Client: The target is a gammaproteobacterial oxidoreductase probably involved in sulfite reduction.

Target sequence: MQNLINDSEVLQNDWAIIDSVDALQSASGKVIVTTDLLEDAKANSDLTVGILLNGDADLEELKDEIGNATIVAINFPAFADGRGYSLARLLKERYDYQGEIRAIGDVLIDQLHFMKRCGFDTYLLKEGLVAEEALNYFKTFSDPYQLAYDEKQPLFRRRA

Starting minibinder: GRKELYKFVLEGKEKYLDDYEKAKEFAIEFAKKAIEITEKEGFDEFLELAELFLDLFENDKFDPETNFVSMELYARRLLNQ

A model of the two together, with the target as the first chain:
Amino acid sequence: MQNLINDSEVLQNDWAIIDSVDALQSASGKVIVTTDLLEDAKANSDLTVGILLNGDADLEELKDEIGNATIVAINFPAFADGRGYSLARLLKERYDYQGEIRAIGDVLIDQLHFMKRCGFDTYLLKEGLVAEEALNYFKTFSDPYQLAYDEKQPLFRRRA
Amino acid sequence: GRKELYKFVLEGKEKYLDDYEKAKEFAIEFAKKAIEITEKEGFDEFLELAELFLDLFENDKFDPETNFVSMELYARRLLNQ
């Protein structure tokens, strides 16, 4: 069982991840789909469609789809794969994305404060993780000492 | 050891973040050190992650800002094993 959280509470997960044509054909309601399924998913007016991004996504190619989506999920196939952090930062900083950015996949507790800084709003925790521990970690991230330290280290903005 | 790897990544971040080619060279060296440590000490899951680092960095899938964070997280988690 995977717990969905934001920075303060456990959330109800209303979205289903869809990554195949067969799964899409039987889907209803709120779906987050891989980019190869976007046209087919949007053709079904009964679906509310979000976008699943992997680390190799090209946001410029997807900018119209992203602008119309209320949720974008970013997959972390391993915590060491830093591309998901970069995608979230670009969504917030370059594309001014206003919807929900969700971390999925290999999402562990000690990543959460950096994910929050990159612009993530919600986190589907890796199976087996305890939501209470994750939420307590966010209390540490909110510590004034930790916040002041992060503000003095603007490494995330030196891209170029 | 694991403490030296953590110190190594912190020092590399301070020295190389603004120089893409040097940062990539550093990141490849970091991944190779991580492979050596995790093979020797039997941290199989971390070994697989270090091999992923090396593959990505050698194939030009490297972003200094985010990957120094990924490497630091890796080294910190490994230290806590």

Consultant: Every structure and binding outcome here comes from a prediction, with nothing measured.

Client: In the first round, is the binder with K13I and L73K predicted to improve on the starting design?

Consultant: No, it is a step backward. The mutations remove a positive charge from helix 1 and add one to helix 4. Neither design has a reliable placement on the target, so contacts cannot explain the result. The start remains the running best.

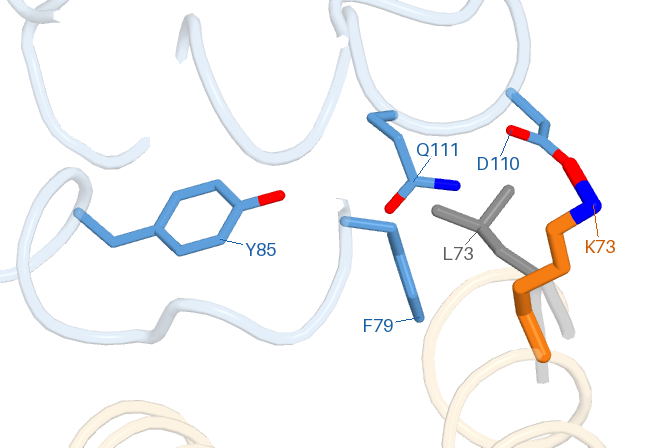
L73K near target F79, Y85, D110 and Q111, with the old side chain gray, the new one orange and target residues blue. Each close-up shows one of several predicted models, with close polar atoms joined by dashes; the text follows the consensus of the predictions, so the two can differ.

Client: Do R76K and R77S give the target a stronger partner?

Consultant: No, a weaker one is predicted. Helix 4 trades two arginines for a lysine and a small, neutral serine. The binder's position is still uncertain, so I cannot point to a lost interaction.

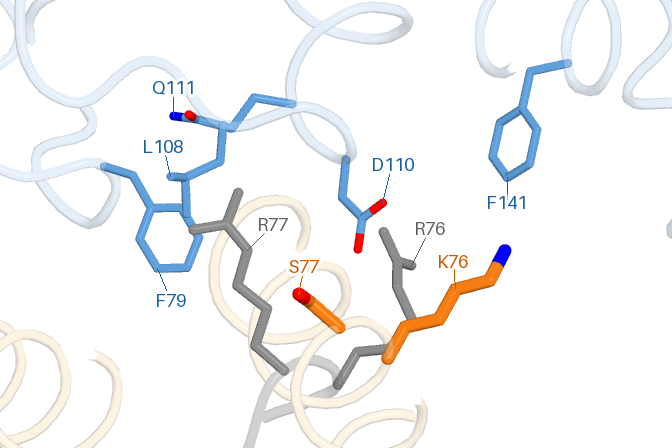
R76K and R77S with target F79, L108, D110, Q111 and F141.

Client: Is the effect of L52V and F53Y on affinity positive, negative or null?

Consultant: Negative, by prediction. Helix 3 gets a shorter, beta-branched side chain and an added hydroxyl. Again there is no dependable pose to interpret, and the starting design stays.

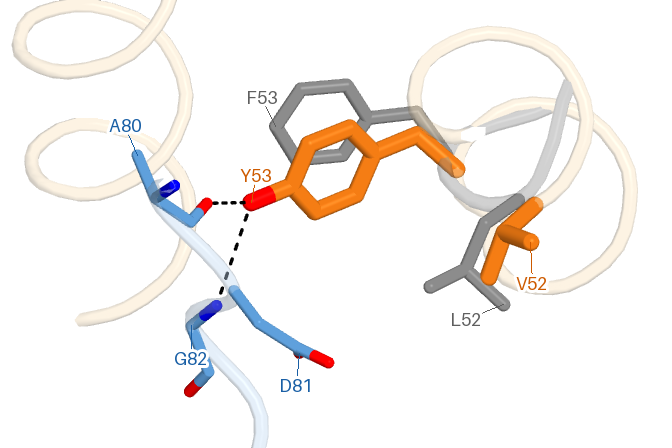
L52V and F53Y near target A80, D81 and G82, with the old binder laid onto the new pose.

Client: Would K13Y and T66I leave the binder binding any differently?

Consultant: Yes, more strongly in the model, and now with a defined pose. Binder Y13 lies against target L155 and R159, hydrogen bonding to the latter. On helix 4, I66 nestles among target G82, Y85, S86, R89 and F114. A nonpolar side chain plausibly suits those aromatic rings better than threonine does, but the mutations arrive together, so neither gets sole credit. Both carry forward.

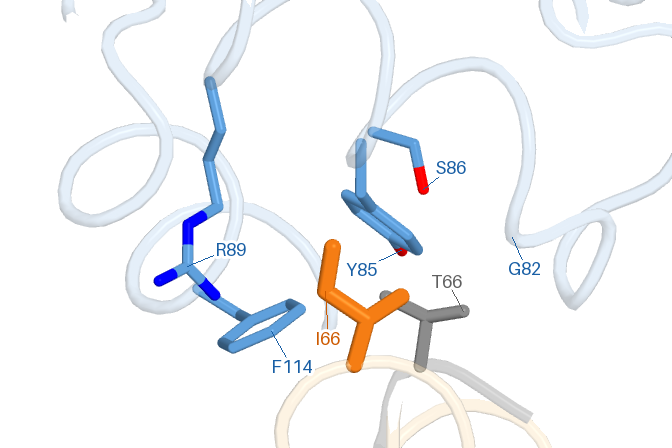
T66I among target G82, Y85, S86, R89 and F114.

Client: Are S70V and E72I expected to increase affinity?

Consultant: Yes, a large increase is expected. Binder S70 hydrogen bonds to the backbone of target A80, whereas V70 packs against A80 and Y85. Also on helix 4, position 72 moves from target P154 and F156 to Y145. The pose shifts: binder L52 and L56 reach target D81, and binder K61 reaches R83, while contacts with target R159, F79 and A78 are lost from binder Y13, F46 and L49. Better nonpolar packing is a likely reason for the pair's gain. This becomes the running best.

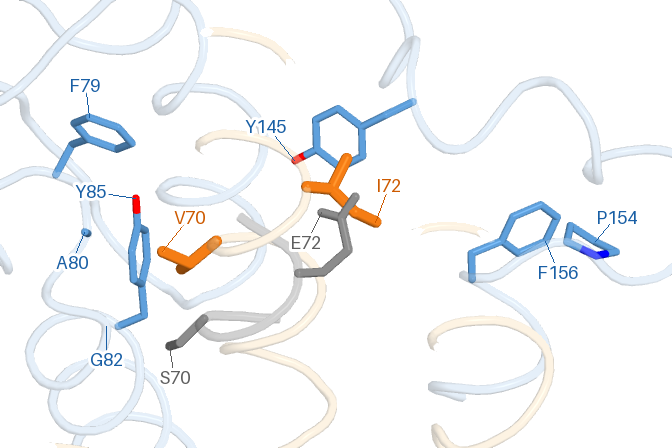
S70V and E72I with target A80, Y85, Y145, P154 and F156.

Client: Is R77N predicted to be an improvement on the running best?

Consultant: No, a large step backward. From helix 4, R77 rests on target F79 and L108, forms a salt bridge with D110 and hydrogen bonds to Q111. Asparagine keeps F79 and a hydrogen bond to D110, but the binder shifts, gaining some contacts while its L56 and K61 leave target D81 and R83. Arginine's reach and charge probably both matter, and R77 stays.

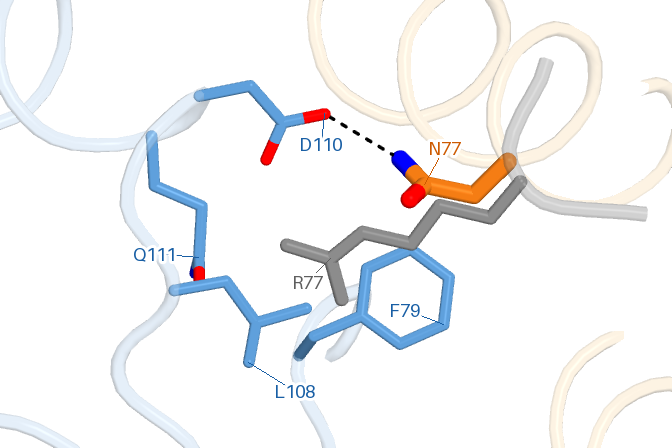
R77N beside target F79, L108, D110 and Q111.

Client: Do L17E and Y74W make a stronger partner for the target?

Consultant: No, a far weaker one in the prediction. Binder L17, in a loop, touches target R158, but glutamate holds no lasting contact despite its complementary charge. On helix 4, Y74 lies against target F79, while the bulkier tryptophan meets A80. The pose moves, and binder R77 loses its hydrogen bond to target Q111. Either mutation could be responsible, and neither is kept.

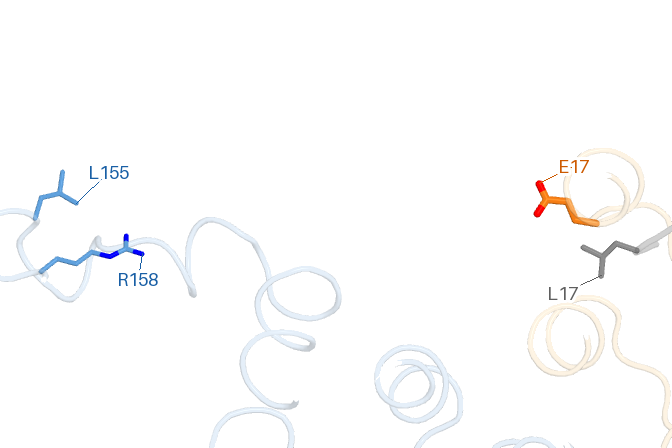
L17E with target L155 and R158.

Client: What about E65Q with R76V: a positive, negative or null effect?

Consultant: The computed effect is negative. Binder E65 forms a salt bridge with target R89, whereas neutral glutamine only grazes R89 and F114. Further along helix 4, valine loses the contact R76 makes with target Y145. Losing the charge pair is a plausible cost, though this round does not isolate it.

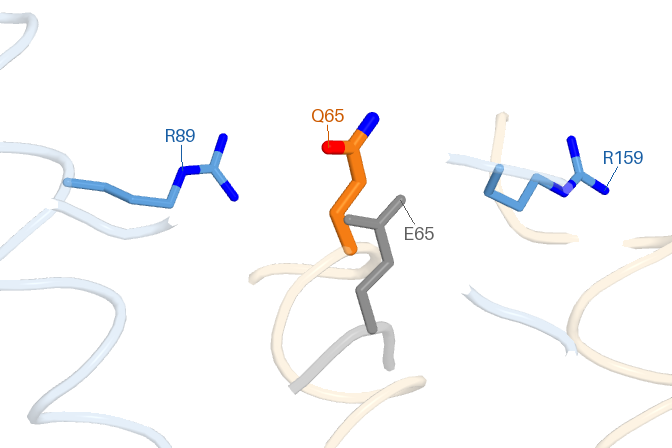
E65Q with target R89 and R159.

Client: Would F53M make the binder bind any differently from the running best?

Consultant: Yes, it is predicted to bind more strongly. Both side chains sit against target A80 from helix 3. Elsewhere, binder L10 gains target A148, binder F46 gains F79, and binder D60 replaces K61 against R83. Flexible methionine may let the helix settle better than a rigid ring does. F53M carries forward.

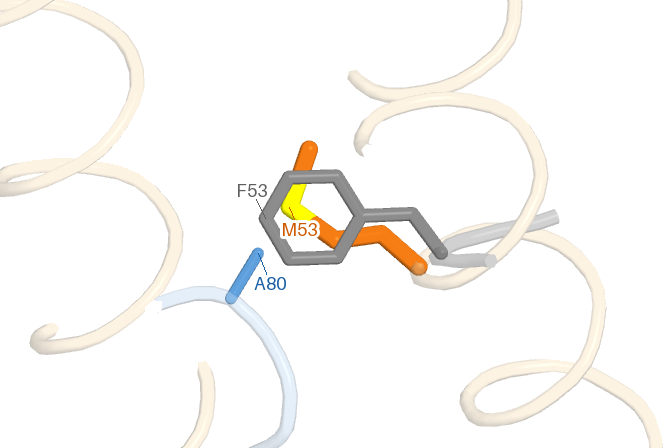
F53M beside target A80.

Client: Should we expect higher affinity from Y13I and I66F?

Consultant: No, a decrease is expected. Binder position 13 still touches target Y145. F66 keeps target Y85, S86 and R89 but exchanges G82 and F114 for C118 and F156. The pose shifts, and binder E65 also leaves F114. The ring may fit this site less well than isoleucine, although the pairing leaves the cause open.

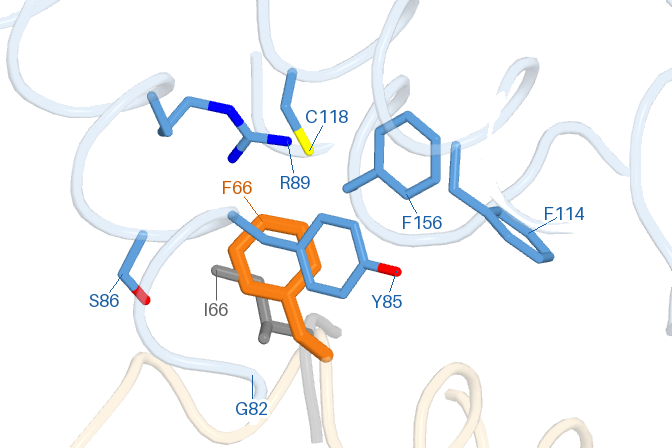
I66F among target G82, Y85, S86, R89, F114, C118 and F156.

Client: Is I66Y alone predicted to improve on the running best?

Consultant: No, it is a large step backward. Tyrosine reaches target C118 but gives up G82 and R89. As the binder moves, its D63 loses a salt bridge with target R89, and its F46 and L52 come away from F79 and D81. A new salt bridge from binder D60 to target R83 does not make up the difference. I infer that the ring is too bulky to sit where isoleucine does.

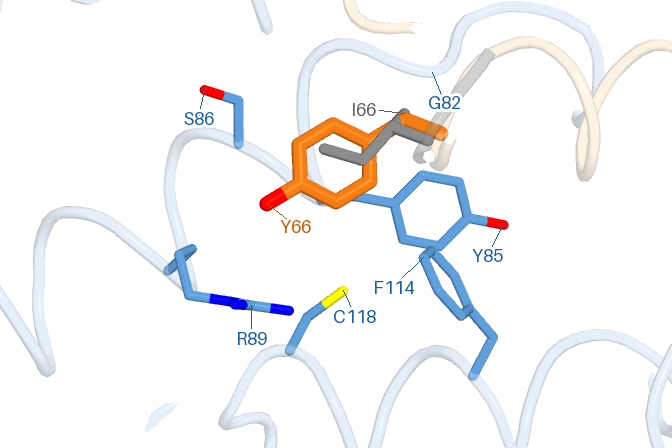
I66Y among target G82, Y85, S86, R89, F114 and C118.

Client: Does Y13Q give the target a stronger partner?

Consultant: No, an equivalent one is predicted. Glutamine gives up the tyrosine's contact with target Y145. In the shifted pose, binder I72 also leaves Y145 and binder L10 leaves A148, while binder R76 gains a salt bridge with target D110. The helix 1 tyrosine appears dispensable here, but a tie leaves the running best unchanged.

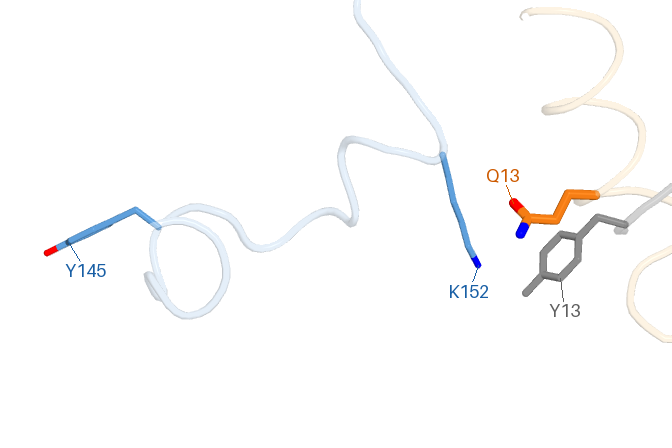
Y13Q with target Y145 and K152.

Client: Is the effect of Y6K and L73F on affinity positive, negative or null?

Consultant: Null, as modelled. On helix 1, lysine loses the hydrogen bonding between Y6 and the backbone of target L147 and A148. Binder F73 keeps leucine's contacts with target F79 and D110 and adds Q111, while binder I72 leaves Y145. Both mutations may be tolerated, or a gain may cancel a loss.

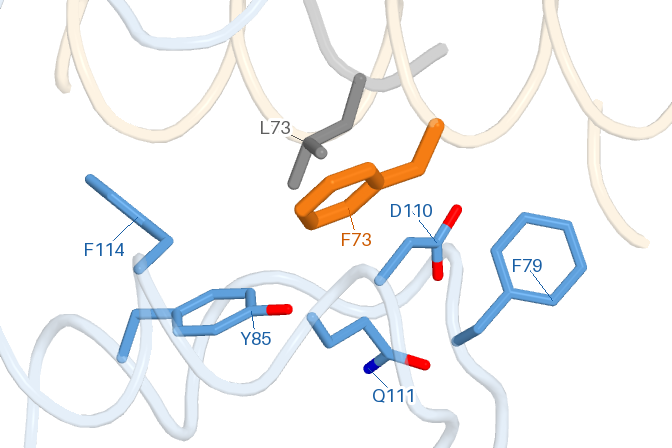
L73F with target F79, Y85, D110, Q111 and F114.

Client: Would I66H change how the binder binds?

Consultant: Yes, it is predicted to bind far more weakly. Histidine retains target Y85, S86, R89 and F114 and even hydrogen bonds to S86 and R89. However, it loses G82, and binder L10 and F46 leave target A148 and F79. The new bonds may not repay the cost of burying a polar ring. Phenylalanine and tyrosine lose G82 too, which suggests that isoleucine's shape matters.

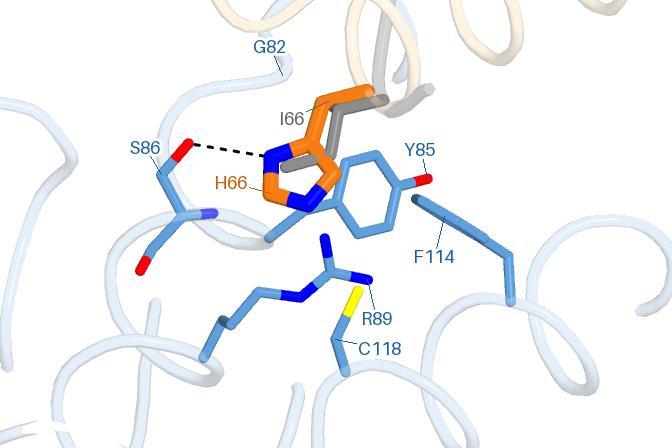
I66H among target G82, Y85, S86, R89, F114 and C118.

Client: Are L52D and V69I expected to raise affinity?

Consultant: No, they are expected to lower it. Binder L52 rests against target D81, while aspartate makes no stable contact, perhaps because the like charges repel. On helix 4, I69 keeps valine's contact with target F114 but loses Y145. Binder R76 gains a salt bridge with target D110, yet each mutation gives up packing, and I cannot divide the cost between them.

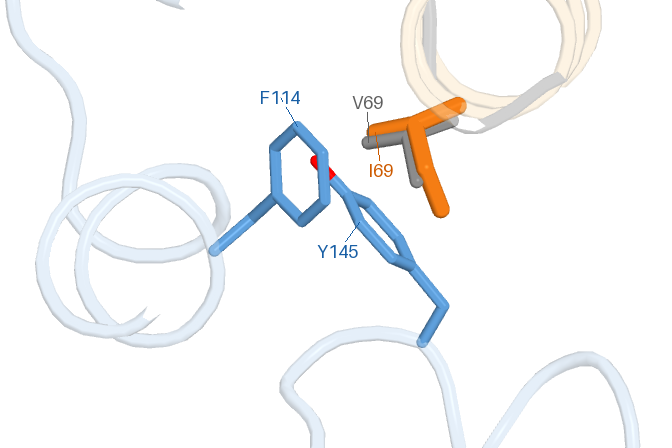
V69I with target F114 and Y145.

Client: Is the R76H variant predicted to be an improvement?

Consultant: No, it is roughly equal. In the running best, R76 hydrogen bonds to the backbone of target L147, whereas histidine has no persistent partner. Binder L10 also leaves target A148, and binder K61 approaches the like-charged target R94. That backbone bond seems to add little, and the result hints that E65Q accounts for more of the earlier loss than R76V.

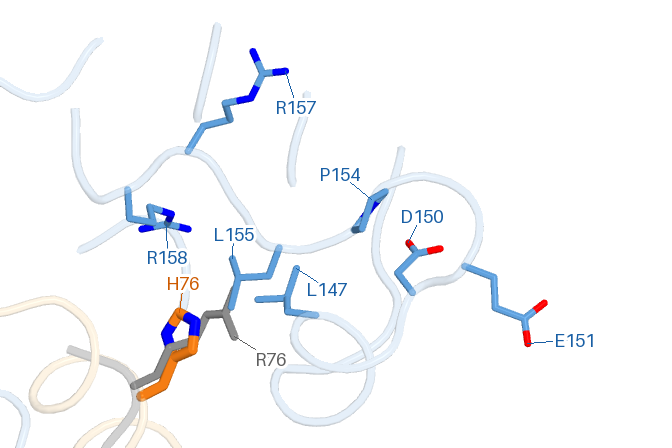
R76H with target L147, D150, E151, P154, L155, R157 and R158.

Client: Do L10E and L73Y offer the target a stronger partner than the running best?

Consultant: No, the model gives an equivalent one. On helix 1, glutamate loses leucine's contact with target A148. Binder Y73 stays on target F79, adds Q111 and hydrogen bonds to the backbone of D110. As with phenylalanine, this position seems to have room for a ring, though the pair brings no net benefit.

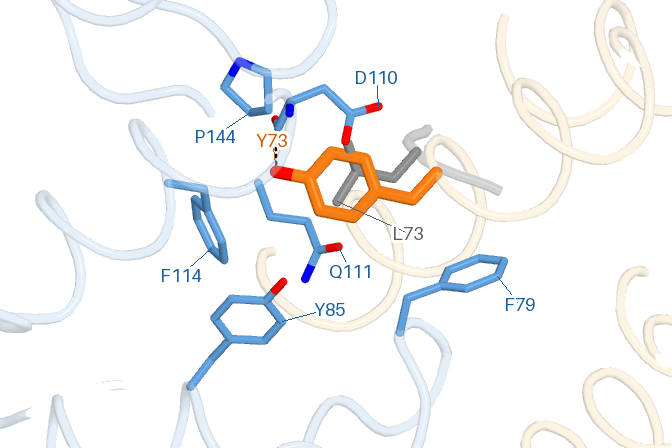
L73Y with target F79, Y85, D110, Q111, F114 and P144.

Client: Would L10F and Y13F leave binding any different?

Consultant: No, predicted binding is essentially the same. Binder position 10 leaves target A148 and only brushes L155, while position 13 moves from target Y145 to L155 and F156. Binder R76 picks up a salt bridge with target D110. Helix 1 apparently can change partners at little cost.

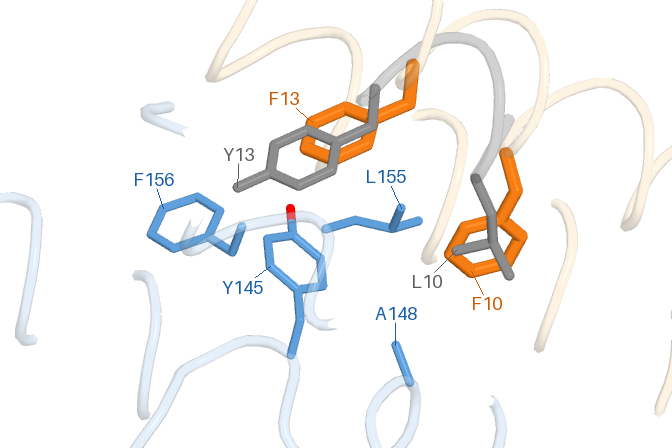
L10F and Y13F with target Y145, A148, L155 and F156.

Client: Which design ranks highest overall?

Consultant: The one carrying K13Y, F53M, T66I, S70V and E72I. It is predicted to bind far better than the start, with a confidently modelled interface.

Its sequence: GRKELYKFVLEGYEKYLDDYEKAKEFAIEFAKKAIEITEKEGFDEFLELAELMLDLFENDKFDPEINFVVMILYARRLLNQ

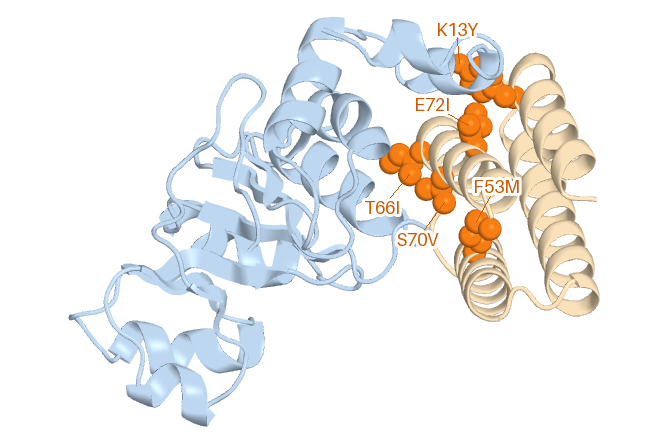
The whole final complex, with the target pale blue, the binder pale orange and side chains that differ from the start as orange spheres.

Client: What does this target want from a binder?

Consultant: The predictions favor a mostly nonpolar face on helices 3 and 4, bordered by charged residues. Binder position 66 prefers isoleucine against target G82, Y85, S86, R89 and F114. Binder V69, V70 and I72 extend that branched surface over target A80, Y85, F114 and Y145, though their support comes from paired mutations. On helix 3, methionine is favored over phenylalanine at 53 against target A80, with leucines at 52 and 56 lying on D81. Binder F46, L49, L73, Y74 and R77 gather around target F79.

Among the charged positions, the predictions favor a long arginine at binder 77, near target L108 and D110, and, less directly, acidic residues at 63 and 65 to pair with target R89. Binder positions 6, 10, 13 and 76 look more forgiving, and 73 appears to accept leucine or an aromatic ring.

They argue most clearly against rings at binder 66, especially polar ones, and against shortening R77. With less certainty, because each comes paired with another mutation, they also disfavor aspartate at 52, lysine at 73 and tryptophan at 74.